# Substitutions in an antibody Fv designed against an archaeal HMA domain

The target is an HMA domain-containing protein from a Euryarchaeota archaeon.

Target sequence: MGIFSKTDRFEFNVTGMDCGGCESKLTSAVSSLNGVKSVEASATNGTVVVLAKGQTAHAIVESILGAGFNVVM

Starting Fv, numbered sequentially along each of VH and VL: VH: QVQLQQPGAELVKPGTSMKLSCKASGYTFTKYQMHWVKQRPGQGLEWIGMIVIYYDYTKYNENFKSKATLTVDKSSSTAYMQFSSLTSEDSAVYYCVRISPEDYPKSPDGYYWGQGTTLTVSS VL: DIVLTQSPASLAVSLGQRATISCRASESLSDFGRSYLHWYQQKPGQPPKLLIFRVSNLVSGIPVRFSGSGSRTDFTLTINPVEADDVATYYCHQATGRSYTFGSGTKLEIK

Predicted starting complex, target first:
């Protein structure tokens, strides 16, 4: 039964995570969105992976930008 | 090599709408942000807005939300800025600016500027 | 939006002397000890050219007579010594992901 298992995976290239608290700041911002199950921010790789239910790339992009980081793809 | 091709000049009447183009070549168009900047004659620079091309995500300066619409055509690697009803206050040079946060702020290549389109709105 | 106010609006400096241009931000630009404040040079009929990024980092190929300093809300571009090729308008610029703004501009002339 797949009706209850619709978790989408989003992966973003993000810059500006060049400090000790940046991953946590970004993670907190994205995690506050409805339906977000996990956020993995890697300053080393410049990536953010989001597992979420009922979310859009636009909302996540806006949250990342609002936290003061940049998104490429 | 990177190129952003903008028309040199456009002359239009007040009250019309039009679309300025910025044709990109020499790089992967969808991997970069495209920004637009306005500069009135003899005046400073104003950021209009940007698009994260891969996601079609747009963000605007509040002062331009009712004036400008930013779009892209991914198949032709072309960014557009469409004006609603033009006035003489819209006469300016308009730059498209490619921004790659990956290179920014380490390199001039992070911000690549078009040569600008001089828009004249005259009755 | 973050407002960047430059002073002076214009200045005239003798060749070989020092020019100092100030940029003040309406709120702190510090983000975990770093400020994304940049300096551009613009000559008539040309797009802006990046001189300095993140306050004090000189772009490769820009003469060492250009330097930047500052923190939080107060930033300075210094040109020492001023040469004839430096006649231009200078802009500070901030880009934080949240907003993108330019300073009011400072026109440098040789007297």

All structures and effects described here come from computational prediction, and none has been confirmed by experiment.

## VL Y100D

VL Y100D, in CDR-L3, is predicted to be harmful. The tyrosine hydrogen bonds to target N70, whereas the aspartate makes no consistent contact. Aspartate can accept hydrogen bonds, but it is much shorter and probably cannot span the gap. The starting Fv remains the working design.

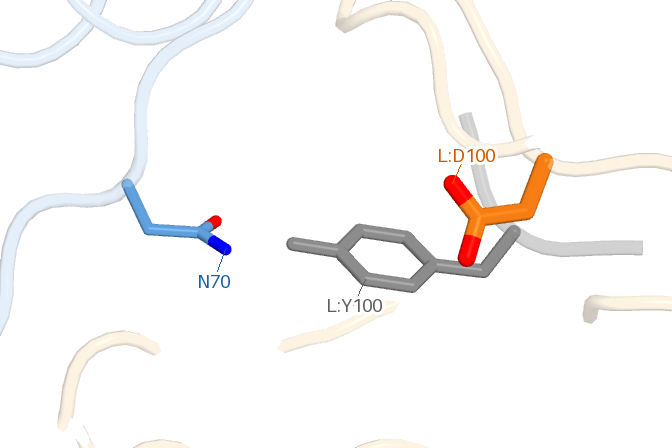
VL Y100D beside target N70, with the old side chain in gray, the new one in orange and the target in blue. The close-ups each come from a single predicted structure, whose polar contacts are dashed; only those that persist from model to model count as bonds in the text.

## VH Y54L

In CDR-H2, VH Y54L is predicted to be very harmful. The tyrosine lies against target M73, and with leucine the complex can no longer be modelled reliably. Methionine associates well with aromatic faces, so a broad ring may supply something that a branched aliphatic group cannot. Y54 is retained.

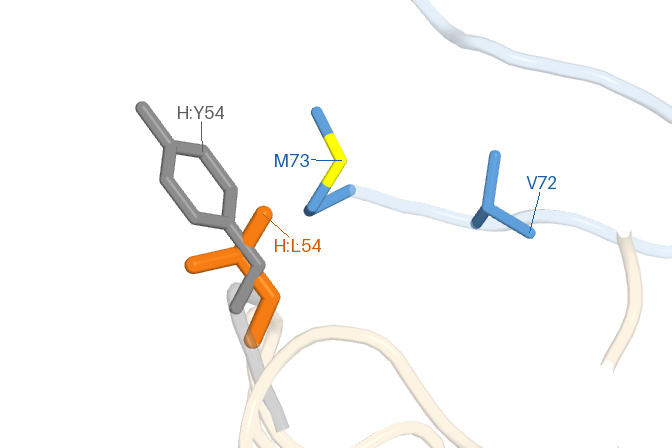
VH Y54L with target V72 and M73.

## VH K31M

The CDR-H1 substitution VH K31M is predicted to be harmless, with no real gain or loss. Lysine and methionine both rest against target M73. Each has a long, flexible stretch of nonpolar atoms, which suggests that the contact uses the lysine's stem and has little need of its charge. The working design keeps K31.

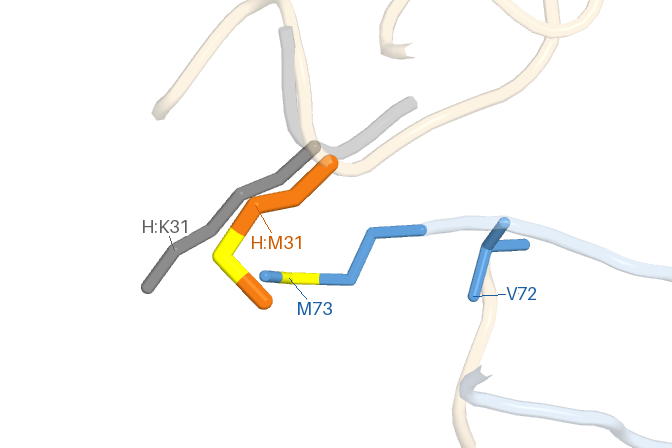
VH K31M with target V72 and M73.

## VH Y55S

VH Y55S is predicted to be severely harmful and is dropped. This CDR-H2 tyrosine nestles among target F12, A57, V61, V71 and M73. Its side chain also hydrogen bonds to the backbone of target E11, and its own backbone bonds to target H58. The serine variant has no dependable binding geometry. Serine keeps a hydroxyl but lacks the ring, so it would presumably leave this hydrophobic pocket unfilled.

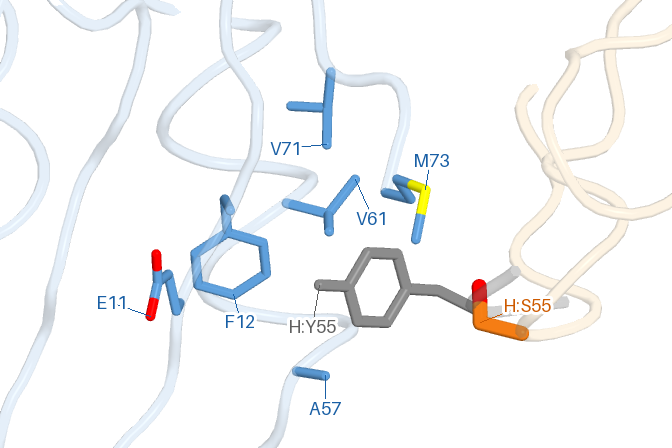
VH Y55S, superimposed on the earlier design's pose, with target E11, F12, A57, V61, V71 and M73.

## VL D31G

VL D31G, in CDR-L1, is predicted to be helpful, and the variant becomes the working design. The aspartate's salt bridge with target K25 disappears, and the glycine makes no lasting contact in its place.

The gains lie in CDR-H3. VH P101 adds a backbone hydrogen bond to target T15 and a contact with target V71, while VH E102 meets target V72. Meanwhile, VH V52 eases away from target V71, and VH Y55 loses its bond to target E11. Glycine's flexibility may let the Fv settle differently, outweighing a salt bridge whose partners could also be satisfied by water.

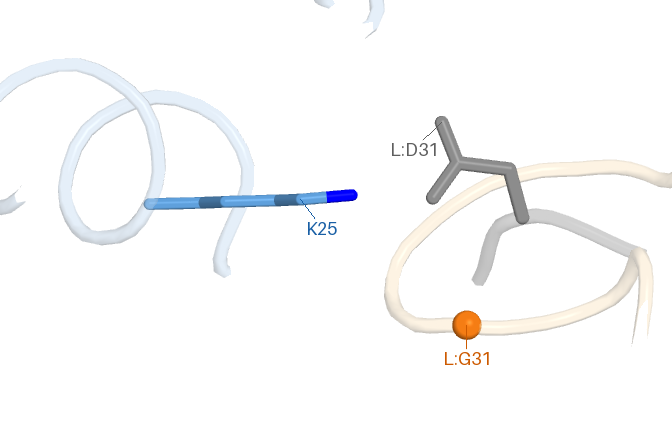
VL D31G with target K25.

## VH Y57I

The prediction for VH Y57I, in CDR-H2, is strongly harmful. The tyrosine covers helical target residues H58, V61, E62 and L65. Isoleucine keeps the others but misses L65, and the hydrogen bonds from VH Y55 to target H58 and from VL Y36 to target D18 also go. The long, flat ring probably braces the Fv along the helix in a way that a compact side chain cannot. Y57 stays.

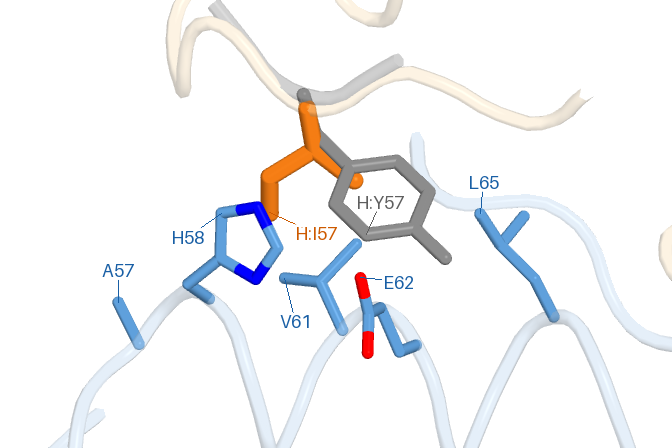
VH Y57I with target A57, H58, V61, E62 and L65.

## VH P101N

VH P101N, in CDR-H3, is predicted to be harmless but brings no benefit. Proline contacts target N70, V71 and V72 and bonds to target T15 through its backbone. Asparagine touches only T15 and V72, while VH Y55 loses target V71 and VH E102 loses target V72. The contacts do not explain why these losses cost so little. The working design keeps proline.

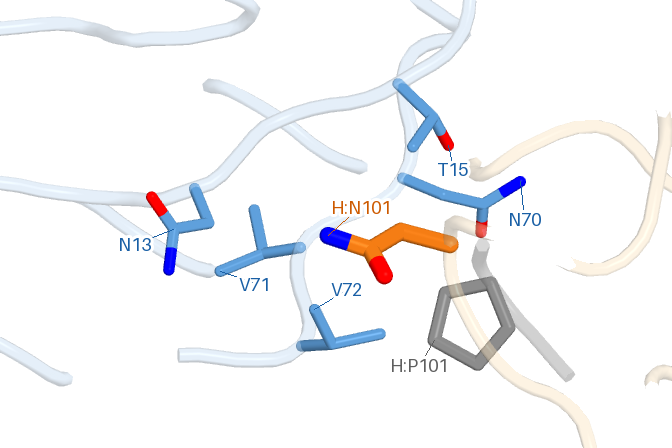
VH P101N with target N13, T15, N70, V71 and V72.

## VH V52I

Lengthening a CDR-H2 side chain by VH V52I is predicted to be helpful. Valine only grazes target L65 and V71, whereas isoleucine sits firmly against L65. The added carbon seems to close a small hydrophobic gap while preserving valine's branched shape. A backbone-to-backbone hydrogen bond also appears between VL G97 and target G68. The working design now carries VL D31G and VH V52I.

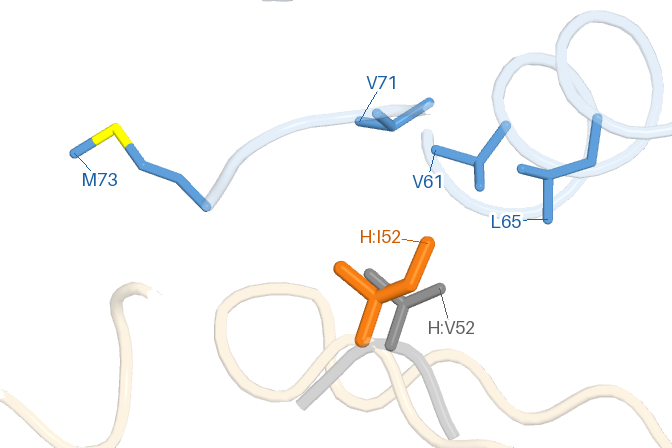
VH V52I with target V61, L65, V71 and M73.

## VL G97V

VL G97V, in CDR-L3, is predicted to be highly harmful. Valine touches target L65 and G68, but glycine's backbone bond to G68 is gone. So are the hydrogen bonds from VH Q33 to the backbone of target V71, from VL R98 to the backbone of target L65, and from VL Y100 to target N70. A side chain here probably wedges apart backbones that otherwise approach closely. Glycine is kept.

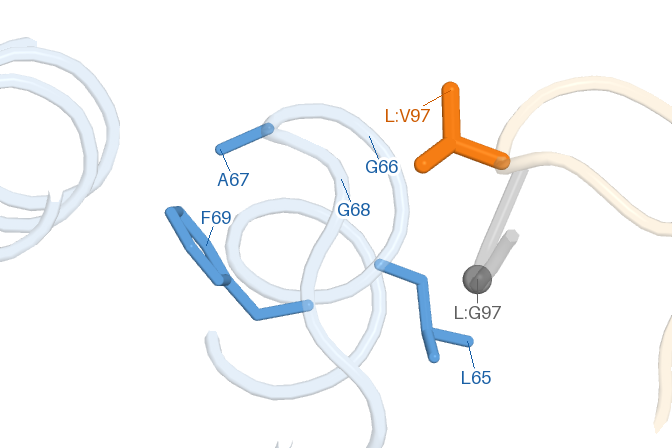
VL G97V with target L65, G66, A67, G68 and F69.

## VH Y55N

VH Y55N is predicted to be very harmful and is not adopted. Tyrosine occupies the pocket of target F12, A57, V61, V71 and M73, while the asparagine variant yields no trustworthy complex. Although larger than serine, asparagine is still short and polar, and its amide would likely find few partners among these nonpolar side chains.

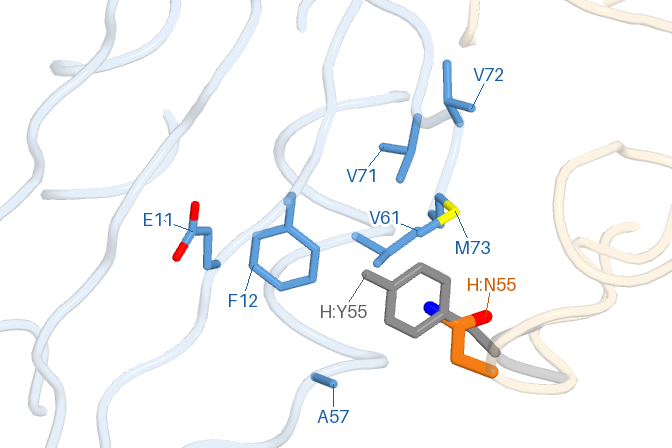
VH Y55N with target E11, F12, A57, V61, V71, V72 and M73.

## VH T30Y + VH Y54S

Together, VH T30Y + VH Y54S are predicted to be strongly harmful. In CDR-H1, the new Y30 leans on target M73, which threonine only brushed, and S54 also keeps contact with M73. However, VH Y55 loses target A57 and its backbone bond to target H58, and VL G97 loses its bond to target G68.

The result agrees with Y54L in suggesting that the ring at VH 54 matters, but the effects of the two substitutions cannot be separated. Neither is carried forward.

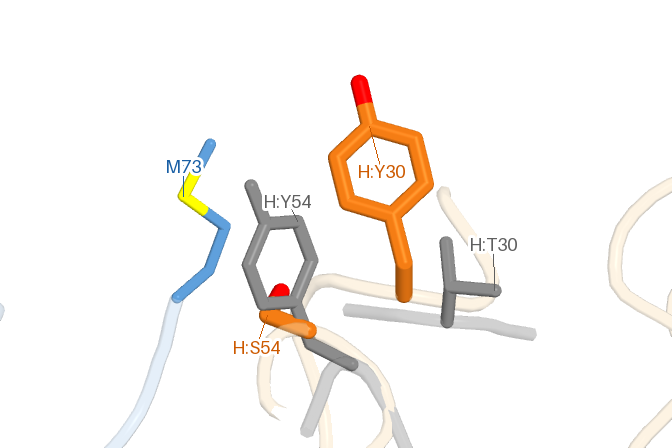
VH T30Y + VH Y54S with target M73.

## VH T58A + VH S100N

The pair VH T58A + VH S100N is predicted to be helpful, and both enter the working design. Neither threonine nor alanine at CDR-H2 position 58 has a persistent target contact. In CDR-H3, N100 just reaches target V72, where serine had no regular partner.

Around them, VH I52 gains target V71 and V72. VH P101 trades its backbone bond to target T15 for a packing contact and releases target V71, while VH E102 leaves target V72. The benefit may come from a shift in the loops that seats I52 better, but it cannot be assigned to either substitution alone.

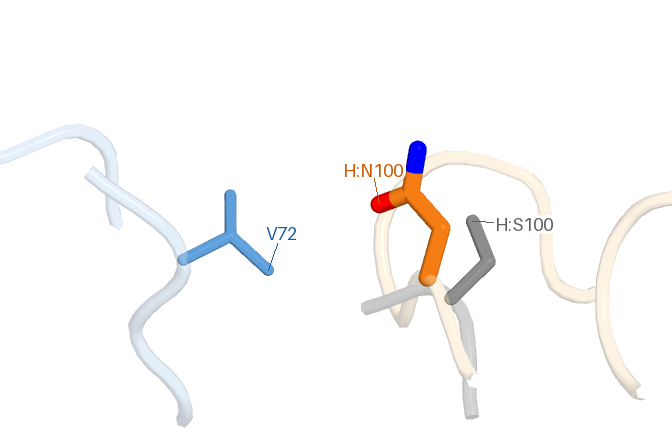
VH S100N with target V72.

## VL G97E

VL G97E is predicted to be severely harmful. In the current working design, glycine only skims target L65, G68, F69 and N70. Glutamate presses against G68, and although VH P101 regains its backbone bond to target T15, it loses its packing there, and VH I52 loses target V71 and V72. A charged side chain thus fares as poorly as the nonpolar valine, which points to limited room or a backbone shape that needs glycine. G97 remains.

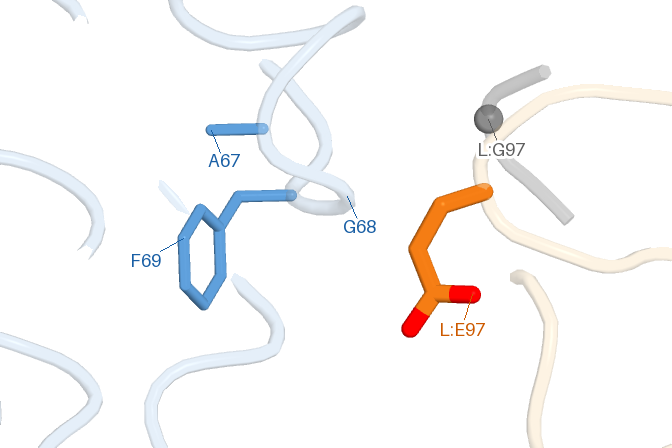
VL G97E with target A67, G68 and F69, the old binder superimposed on the new pose.

## VH Y55R + VL Y36L

Combining VH Y55R + VL Y36L is predicted to be very harmful, and the working design is unchanged. Y55 fills its pocket and by now also bonds to the backbone of target M73, while Y36, in CDR-L1, hydrogen bonds to target D18. The variant cannot be placed on the target with any certainty. Arginine would bring charge into a hydrophobic site and leucine has no hydroxyl for D18, so either or both could be responsible.

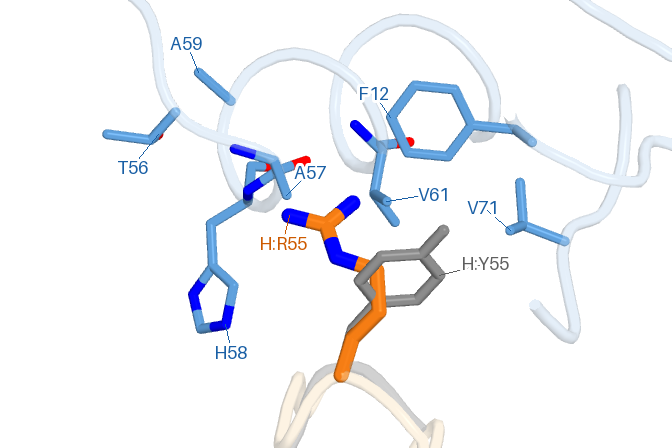
VH Y55R, superimposed on the earlier design's pose, with target F12, T56, A57, H58, A59, V61 and V71.

## VH K31Y + VL Y36W

VH K31Y + VL Y36W is predicted to be harmful, and the pair is set aside. Y31 preserves the contact with target M73, but W36 loses the hydrogen bond to target D18. The backbone of VL G33 picks up D18 and VH E102 returns to target V72, while VH I52 loses target V71 and V72 and VH P101 slips off target T15. Losing the Y36 hydroxyl is a plausible cause, though the bulkier ring at VH 31 may also contribute.

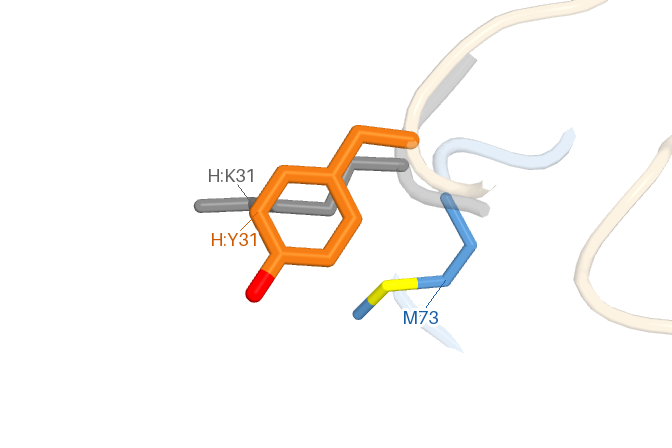
VH K31Y with target M73.

## The resulting design and the target's preferences

The best design carries VH V52I + VH T58A + VH S100N and VL D31G. It is predicted to be far better than the starting Fv, and its interface is modelled with confidence.

Final sequence: VH: QVQLQQPGAELVKPGTSMKLSCKASGYTFTKYQMHWVKQRPGQGLEWIGMIIIYYDYAKYNENFKSKATLTVDKSSSTAYMQFSSLTSEDSAVYYCVRINPEDYPKSPDGYYWGQGTTLTVSS VL: DIVLTQSPASLAVSLGQRATISCRASESLSGFGRSYLHWYQQKPGQPPKLLIFRVSNLVSGIPVRFSGSGSRTDFTLTINPVEADDVATYYCHQATGRSYTFGSGTKLEIK

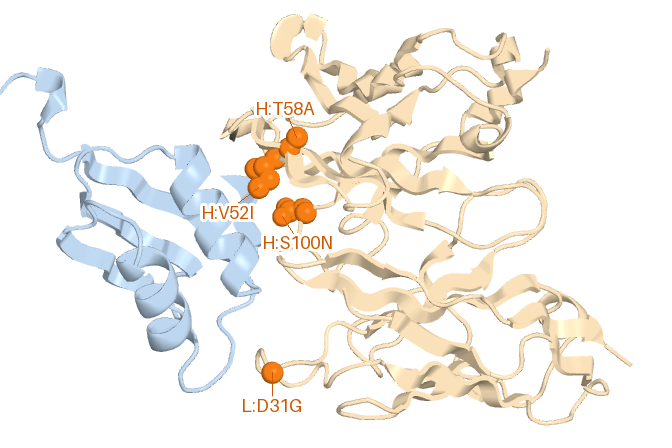
The whole final complex, with the target in pale blue, the binder in pale orange and the side chains that differ from the start as orange spheres.

The predictions favor an interface centered on the CDR-H2 tyrosines: VH Y55 in the pocket of target F12, A57, V61, V71 and M73, VH Y57 along the helix from target H58 to L65, and VH Y54 against target M73. Beside them, isoleucine at VH 52 suits target L65, V71 and V72. Polar anchors surround this core, with VH Q33 and VL Y100 bonding to target N70, and VL R34 and Y36 to target D18.

Glycine is favored at VL 97, next to the loop around target G68, and is preferred to aspartate at VL 31 despite the lost salt bridge. VH 31 tolerates methionine and VH 101 asparagine, while VH A58 and N100 are supported only as a pair. The predictions argue against replacing the CDR-H2 rings with small, polar or aliphatic side chains, shortening VL Y100 so that it no longer reaches target N70, or adding bulk at VL 97.